# Reading a nanobody interface, substitution by substitution

The target is a methylated-DNA--protein-cysteine methyltransferase from the Patescibacteria group, possibly a single domain of the full protein. Enzymes of this family repair alkylated DNA.

Target sequence: MPRKNKEETRVGFRQLVEEAVRQIPKGQTRSYKEVATMVGCPKGARAVARIMANNYDLSVPCHRVIKSDGRLGGYNRGGERKKREILLAEGWVPGN

The binder is a nanobody (VHH) of 112 residues.

Starting sequence: EVQLVESGGGLVQAGGSLRLSCVASGIISKDYKRAWYRQPPGNERDWVATISDDSAYYADSVKGRFTVSRDNAKNTLYLQMNSLEPEDTATYYCWDLNNRIWGQGTLVTVSS

Folding the sequences together gives this model.
Amino acid sequence: MPRKNKEETRVGFRQLVEEAVRQIPKGQTRSYKEVATMVGCPKGARAVARIMANNYDLSVPCHRVIKSDGRLGGYNRGGERKKREILLAEGWVPGN
Amino acid sequence: EVQLVESGGGLVQAGGSLRLSCVASGIISKDYKRAWYRQPPGNERDWVATISDDSAYYADSVKGRFTVSRDNAKNTLYLQMNSLEPEDTATYYCWDLNNRIWGQGTLVTVSS
């Protein structure tokens, strides 16, 4: 979704995405498309992925957001291997 | 400030229906986005549905059984829950995405 959509200018699409991601329980994951849907912008998966890739706020658990096919994708603080380690430590069960 | 109050929860048999309400008070943004979340006993909150403008989106587990709607004249969001299952037992929360405000929740118990 383009950032110039007027519905996003008041609160900021990034802020909505960050709040939705904060609600993902420890040990669970959501896809980028699911997060976009949760904030009412189902076509915004690529924008969600970009926000997660650029997230440095530790209160936003971006490691819990993965690809729709179950692959982990990247992680800006250690790549896929580190992302997997964090998820497993949180109780995540691979393949779900 | 914006406040949200949920109501309509209760005890219902499996297969039954229930309608929840979420009444908002205070200044309401025209960029209205609201969501329902639920917290099953012993678990954390999980997303149920979101309404944005005239479009509604649902978690897979409730799709086809639950419907969100709104009455802007009453500043009220509704969650119509049909074909209820014991797994739907939870405290249901209304969430205002723009103001980042939660309601206090309303308990739904579905008995078998």

The site spans helical stretches of the target around L16 to Q23 and T37 to V39, together with neighboring loops. The nanobody meets it with both its framework and its CDR loops. Numbering runs sequentially along each chain and follows no antibody scheme.

All structures and binding outcomes here are computed, not measured. Each trial makes substitutions in the binder and compares the result with the parent sequence, the best design up to that point.

## 1. I28G

Is the I28G variant a stronger binder than the parent sequence? Yes, it is predicted to be stronger, and it becomes the new parent.

Neither isoleucine nor glycine at this CDR1 position makes steady contact with the target. Elsewhere, binder S52 begins to pack against target G40. Glycine permits more backbone conformations and may let the loops settle differently, so the benefit is probably indirect.

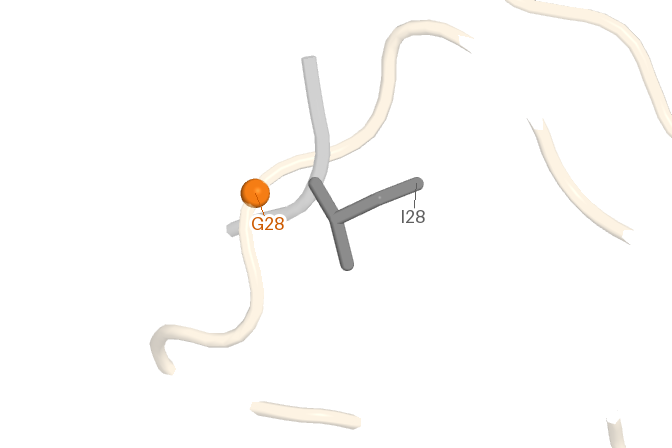
I28G with the old binder laid onto the new pose and no target residue near enough to draw; close-ups show old side chains in gray, new ones in orange and target residues in blue. Here and below, any dashes link polar atoms that lie close in one sampled model; the description keeps to bonds found in a majority of the models.

## 2. T50L+W95M

Does T50L+W95M hurt binding? Yes, predicted binding falls sharply, and the pair is discarded.

In the parent, T50 in CDR2 packs against target M38 and hydrogen-bonds to its backbone, while W95 in CDR3 rests on target E19. The variant cannot be placed reliably on the target. Leucine lacks the hydroxyl and methionine the broad ring, and either loss could be responsible.

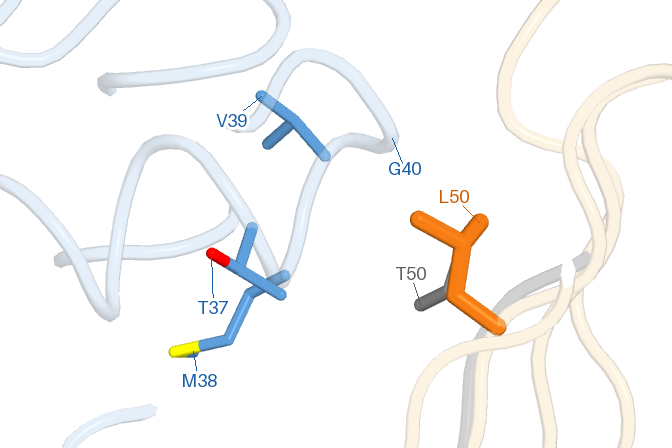
T50L near target T37, M38, V39 and G40, with the variant laid onto the parent's pose.

## 3. K33H

Does K33H increase binding, decrease it or leave it unchanged? Predicted binding decreases greatly, so K33 stays.

This CDR1 lysine lies against target L16. Histidine only grazes target V39, and binder S52 loses its contact with target G40. A short, rigid ring may be a poor replacement for lysine's long, flexible chain.

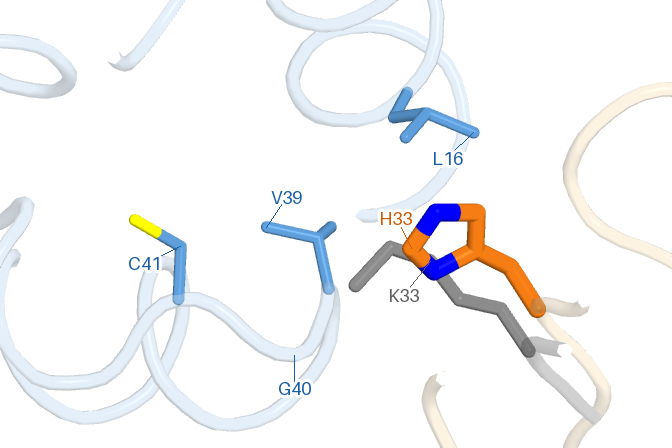
K33H with target L16, V39, G40 and C41.

## 4. K33L

Does K33L bind more strongly than the parent sequence? No, it is predicted to be far weaker and is dropped.

Leucine might seem a natural partner for target L16, yet the lysine's packing gives way to an uncertain binding arrangement. Hydrophobicity alone is evidently not enough. Lysine's reach or charge may matter.

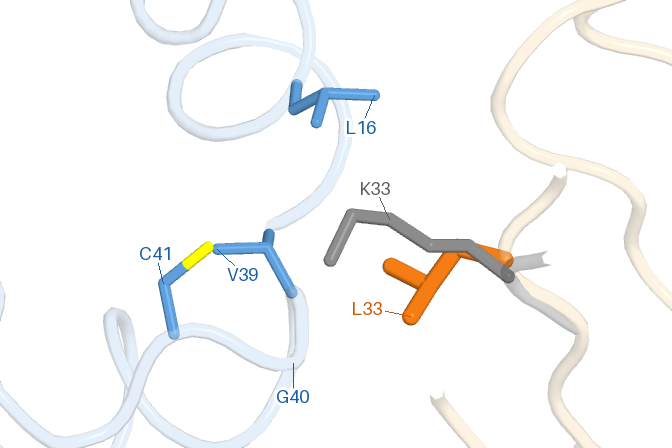
K33L near target L16, V39, G40 and C41, with the variant laid onto the parent's pose.

## 5. R100Y+I101V

Is R100Y+I101V harmful to binding? Yes, the predicted harm is large, and the parent is kept.

Within CDR3, R100 packs against target E19, whereas I101 has no lasting target contact. No dependable pose emerges for the variant. Replacing a flexible, charged chain with an aromatic ring at the interface is the likelier cause, but the two substitutions are not separated.

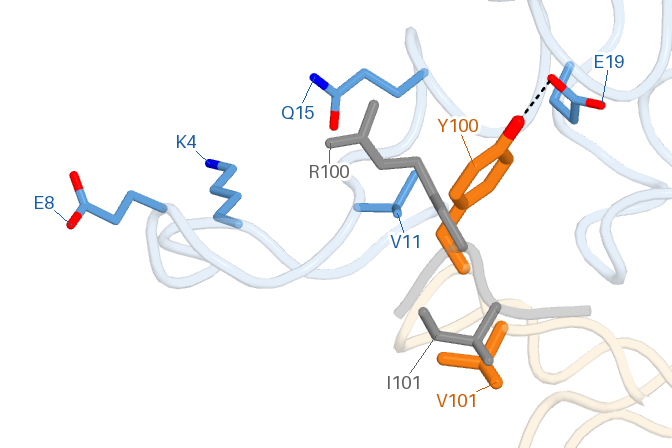
R100Y+I101V with target K4, E8, V11, Q15 and E19.

## 6. Y57S

Is binding increased, decreased or unchanged by Y57S? It is predicted to decrease steeply, so Y57 remains.

The CDR2 tyrosine lies across target T37, G40 and P42. With serine, the complex has no well-defined arrangement. Glycine and proline offer good surfaces for a flat ring, and serine is probably too small to cover them.

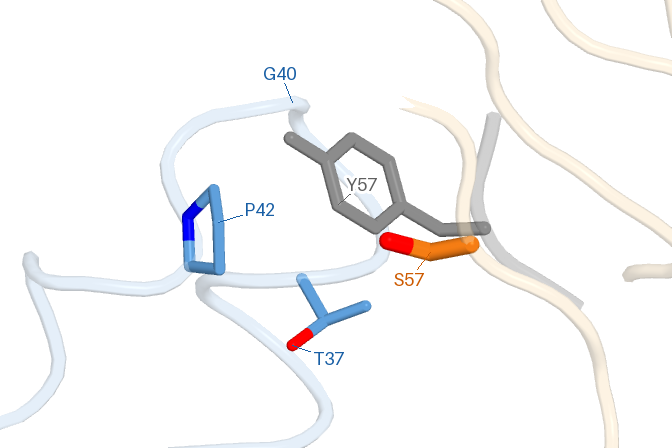
Y57S with target T37, G40 and P42.

## 7. S52P+N98H

Is S52P+N98H a stronger binder than the parent sequence? No, it is expected to be much weaker and is set aside.

S52 in CDR2 packs against target G40, and N98 in CDR3 brushes target V11 and L16. The variant finds no reliable placement. Proline could distort CDR2, or histidine could crowd CDR3; this trial cannot tell which.

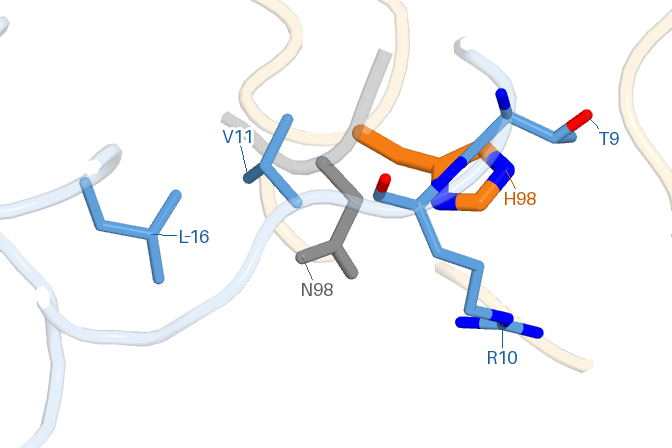
N98H near target T9, R10, V11 and L16, with the variant laid onto the parent's pose.

## 8. K30W

Does K30W hurt binding? Yes, predicted binding is weaker, and K30 is retained.

Lysine and tryptophan at this CDR1 position both make only glancing contact with target R10. The large ring thus adds no real packing, while binder S52 loses its contact with target G40. The cost may come from a small shift in how the binder sits.

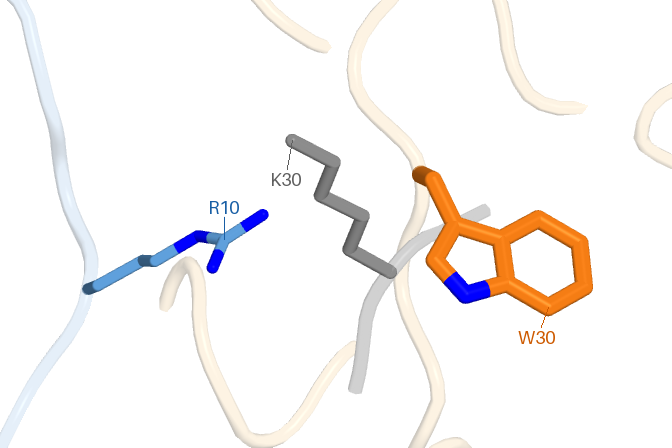
K30W with target R10.

## 9. T50I

Does T50I raise binding, lower it or leave it alone? It lowers predicted binding greatly and is not kept.

Isoleucine shares threonine's branched shape but is larger, and its side chain cannot hydrogen-bond to the backbone of target M38. The pose becomes uncertain, as it does with T50L+W95M. Both results suggest that this position needs a small side chain with a hydroxyl.

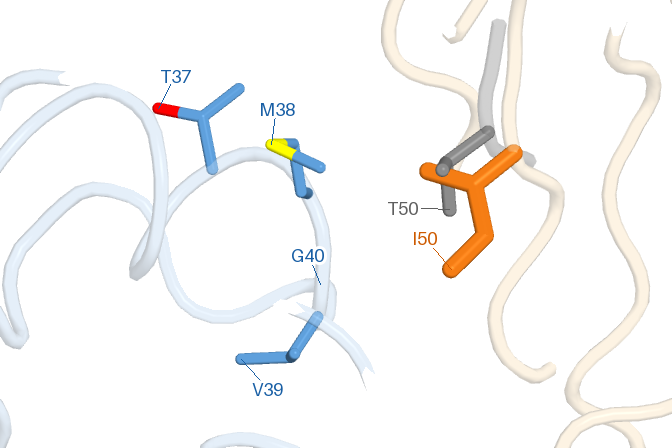
T50I with target T37, M38, V39 and G40.

## 10. K30R

Is K30R a stronger binder than the parent sequence? No, the two are predicted to be about equivalent, so the parent stands.

Lysine's faint contact with target R10 disappears, and arginine finds no steady partner. Together with K30W, this suggests a peripheral position that accepts another flexible, positive side chain more readily than a bulky ring.

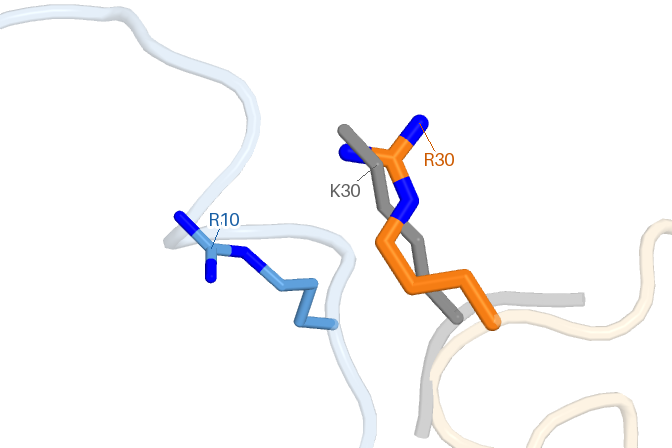
K30R with target R10.

## 11. K33F+R100T

Does K33F+R100T impair binding? Yes, it is predicted to impair binding severely, and both substitutions are dropped.

Two long binder side chains are replaced: K33, against target L16, and R100, against target E19. The resulting pose is unreliable. The earlier trials at position 33 make phenylalanine a suspect, though threonine may also be too short for its place.

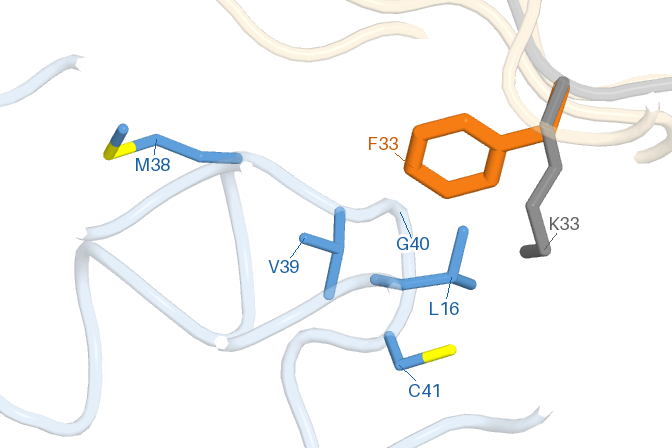
K33F near target L16, M38, V39, G40 and C41, with the variant laid onto the parent's pose.

## 12. D31L+L97A

Is binding increased, decreased or unchanged with D31L+L97A? Predicted binding is greatly decreased, so the parent is kept.

D31 in CDR1 forms a salt bridge with target R10, and L97 in CDR3 packs against target V39. The variant gives up both the charge and most of the hydrophobic side chain, and it has no clear pose. Either loss could explain the result.

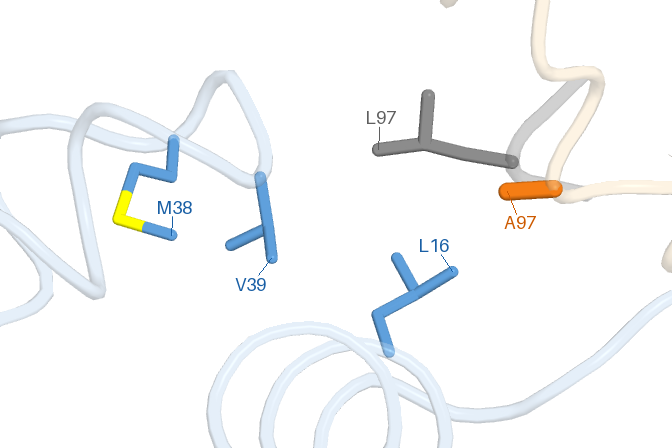
L97A near target L16, M38 and V39, with the variant laid onto the parent's pose.

## 13. G28I+D31F

Does G28I+D31F bind more strongly than the parent sequence? No, it is predicted to be weaker and is discarded.

The restored I28 still makes no steady target contact. F31 gives up the salt bridge with target R10 and merely skims target E8. As in the starting design, binder S52 no longer packs against target G40, and binder R100 sits near the like-charged target R22. Since this pair undoes a helpful substitution, the cost cannot be assigned to D31F alone.

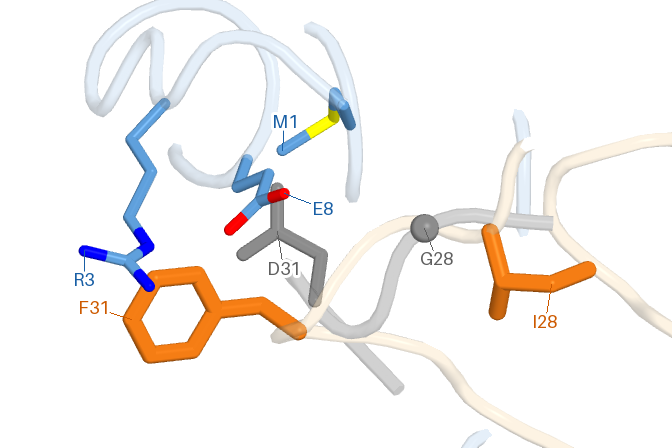
G28I+D31F with target M1, R3 and E8, with the old binder laid onto the new pose.

## 14. S52R+R100L

Does S52R+R100L hurt binding? No, it is predicted to help, and this variant becomes the parent.

R52 keeps the packing against target G40 and adds a hydrogen bond to its backbone. L100 extends the contact with target E19 to V11 and Q15, plausibly fitting against the valine and the carbon portions of the polar side chains. Binder W95 now packs against target L16, while binder K33 eases away from it. Both substitutions gain contacts, so neither takes sole credit.

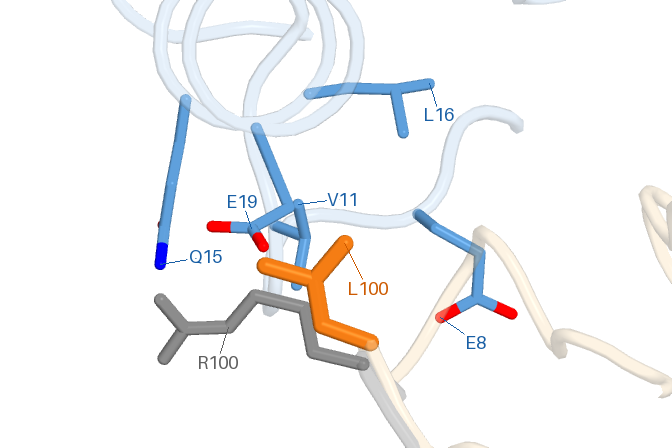
R100L with target E8, V11, Q15, L16 and E19.

## 15. L100Q

Does L100Q increase binding, decrease it or leave it unchanged? The prediction is a large decrease, so L100 stays.

Glutamine still meets target V11 and E19 but loses Q15. Target L16 switches partners again, from binder W95 back to K33. The two side chains are similar in size, which suggests that leucine's nonpolar, branched tip suits this patch better than an amide.

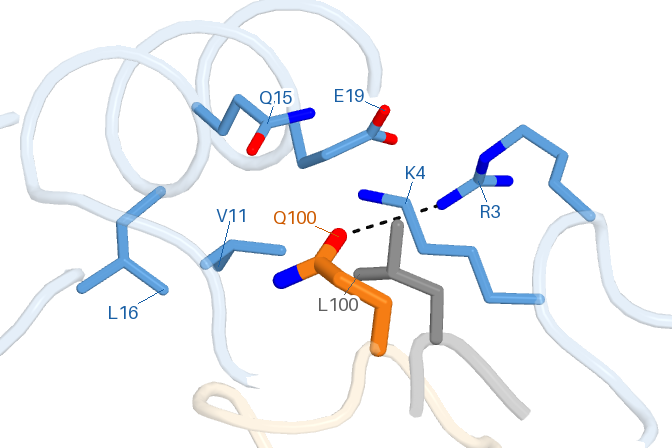
L100Q with target R3, K4, V11, Q15, L16 and E19.

## 16. L97R

Is L97R a stronger binder than the parent sequence? No, its predicted binding is far weaker, and L97 is retained.

Binder L97 now packs against both L16 and V39 of the target. With arginine, no convincing pose is found. A long, charged side chain probably fits poorly between these hydrophobic residues. The result with D31L+L97A is also consistent with a need for leucine here.

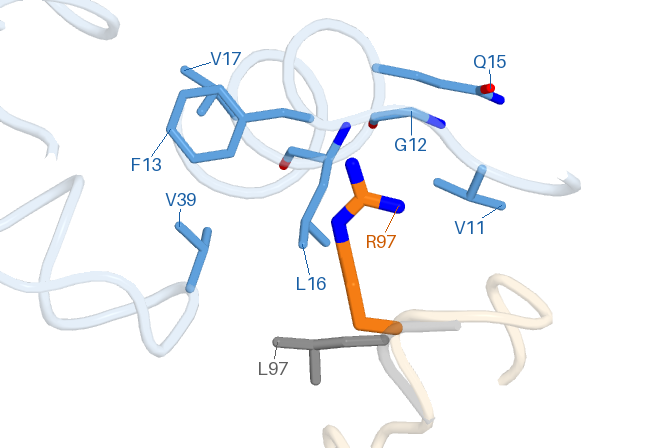
L97R near target V11, G12, F13, Q15, L16, V17 and V39, with the variant laid onto the parent's pose.

## 17. N99R

Is N99R harmful to binding? No, it improves predicted binding and is carried into the parent sequence.

In CDR3, N99 only brushes target V11. Arginine instead lies near target R10, a pairing of like charges that does not explain the gain. Binder L100, however, adds packing against target L16, so the benefit may come from a better-seated CDR3.

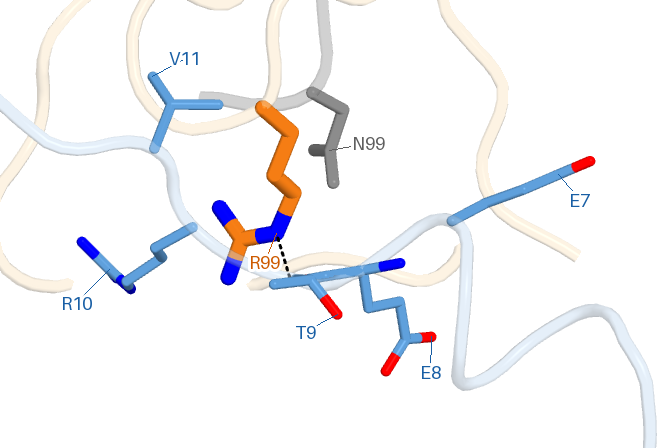
N99R with target E7, E8, T9, R10 and V11.

## 18. K33I

Is binding increased, decreased or unchanged by K33I? Predicted binding is decreased, so K33 stays.

Lysine now touches target L16 and V39 only lightly, and isoleucine does the same. The losses are nearby: binder W95 leaves target A20, and binder L100 leaves target L16. Lysine may help position its CDR3 neighbors, which could explain why every replacement tried fares worse.

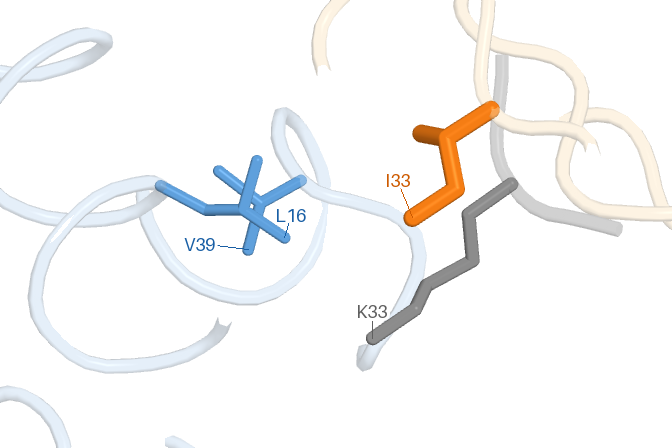
K33I with target L16 and V39.

## 19. L100F

Is L100F a stronger binder than the parent sequence? No, it is predicted to be much weaker and is not kept.

Phenylalanine retains target Q15, L16 and E19 but loses V11. Binder N98 also loses its backbone hydrogen bond with target V11, and binder W95 leaves target A20. A new contact between binder W47 and target T37 does not compensate. The ring probably displaces CDR3, so shape appears to matter alongside hydrophobicity.

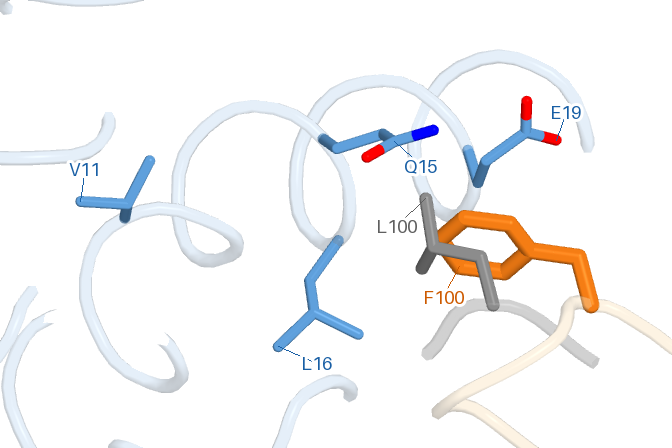
L100F with target V11, Q15, L16 and E19.

## The final design

The best design overall comes from trial 17 and carries I28G+S52R+N99R+R100L. It is predicted to bind far better than the starting sequence, with a confidently modelled interface.

Final sequence: EVQLVESGGGLVQAGGSLRLSCVASGIGSKDYKRAWYRQPPGNERDWVATIRDDSAYYADSVKGRFTVSRDNAKNTLYLQMNSLEPEDTATYYCWDLNRLIWGQGTLVTVSS

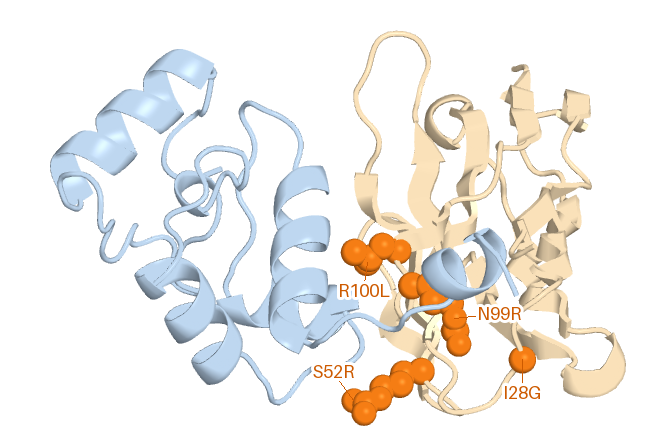
The whole final complex, with the target in pale blue, the binder in pale orange and side chains that differ from the start as orange spheres.

## What this target wants from a binder

The predictions favor close nonpolar packing by CDR3. Binder W95 covers target L16, E19 and A20, L97 meets target L16 and V39, and L100 spans target V11, Q15, L16 and E19. Leucine is favored over arginine at 97, and over glutamine or phenylalanine at 100. Binder N98 secures the loop with a backbone hydrogen bond to target V11.

In CDR2, the predictions favor side chains that hydrogen-bond to the target backbone: a small hydroxyl-bearing residue at 50 for target M38, and arginine at 52 for target G40, although R52 is tested only alongside L100. Position 57 appears to need a broad ring over target T37, G40 and P42.

The framework supplies the rest, though no trial tests these contacts. Binder Y37 and W102 rest on target Q23, W47 on target M38, and E44 and D46 on target P25. Binder D46 also forms a salt bridge with target R30, and E44 hydrogen-bonds to the backbone of target K26.

Glycine at binder position 28, lysine at 33 and arginine at 99 are favored, probably for indirect reasons. The predictions argue against larger hydrophobic residues at 50, a small residue at 57, a charge at 97, a bulky ring at 30 or 100, and histidine or hydrophobic replacements for K33.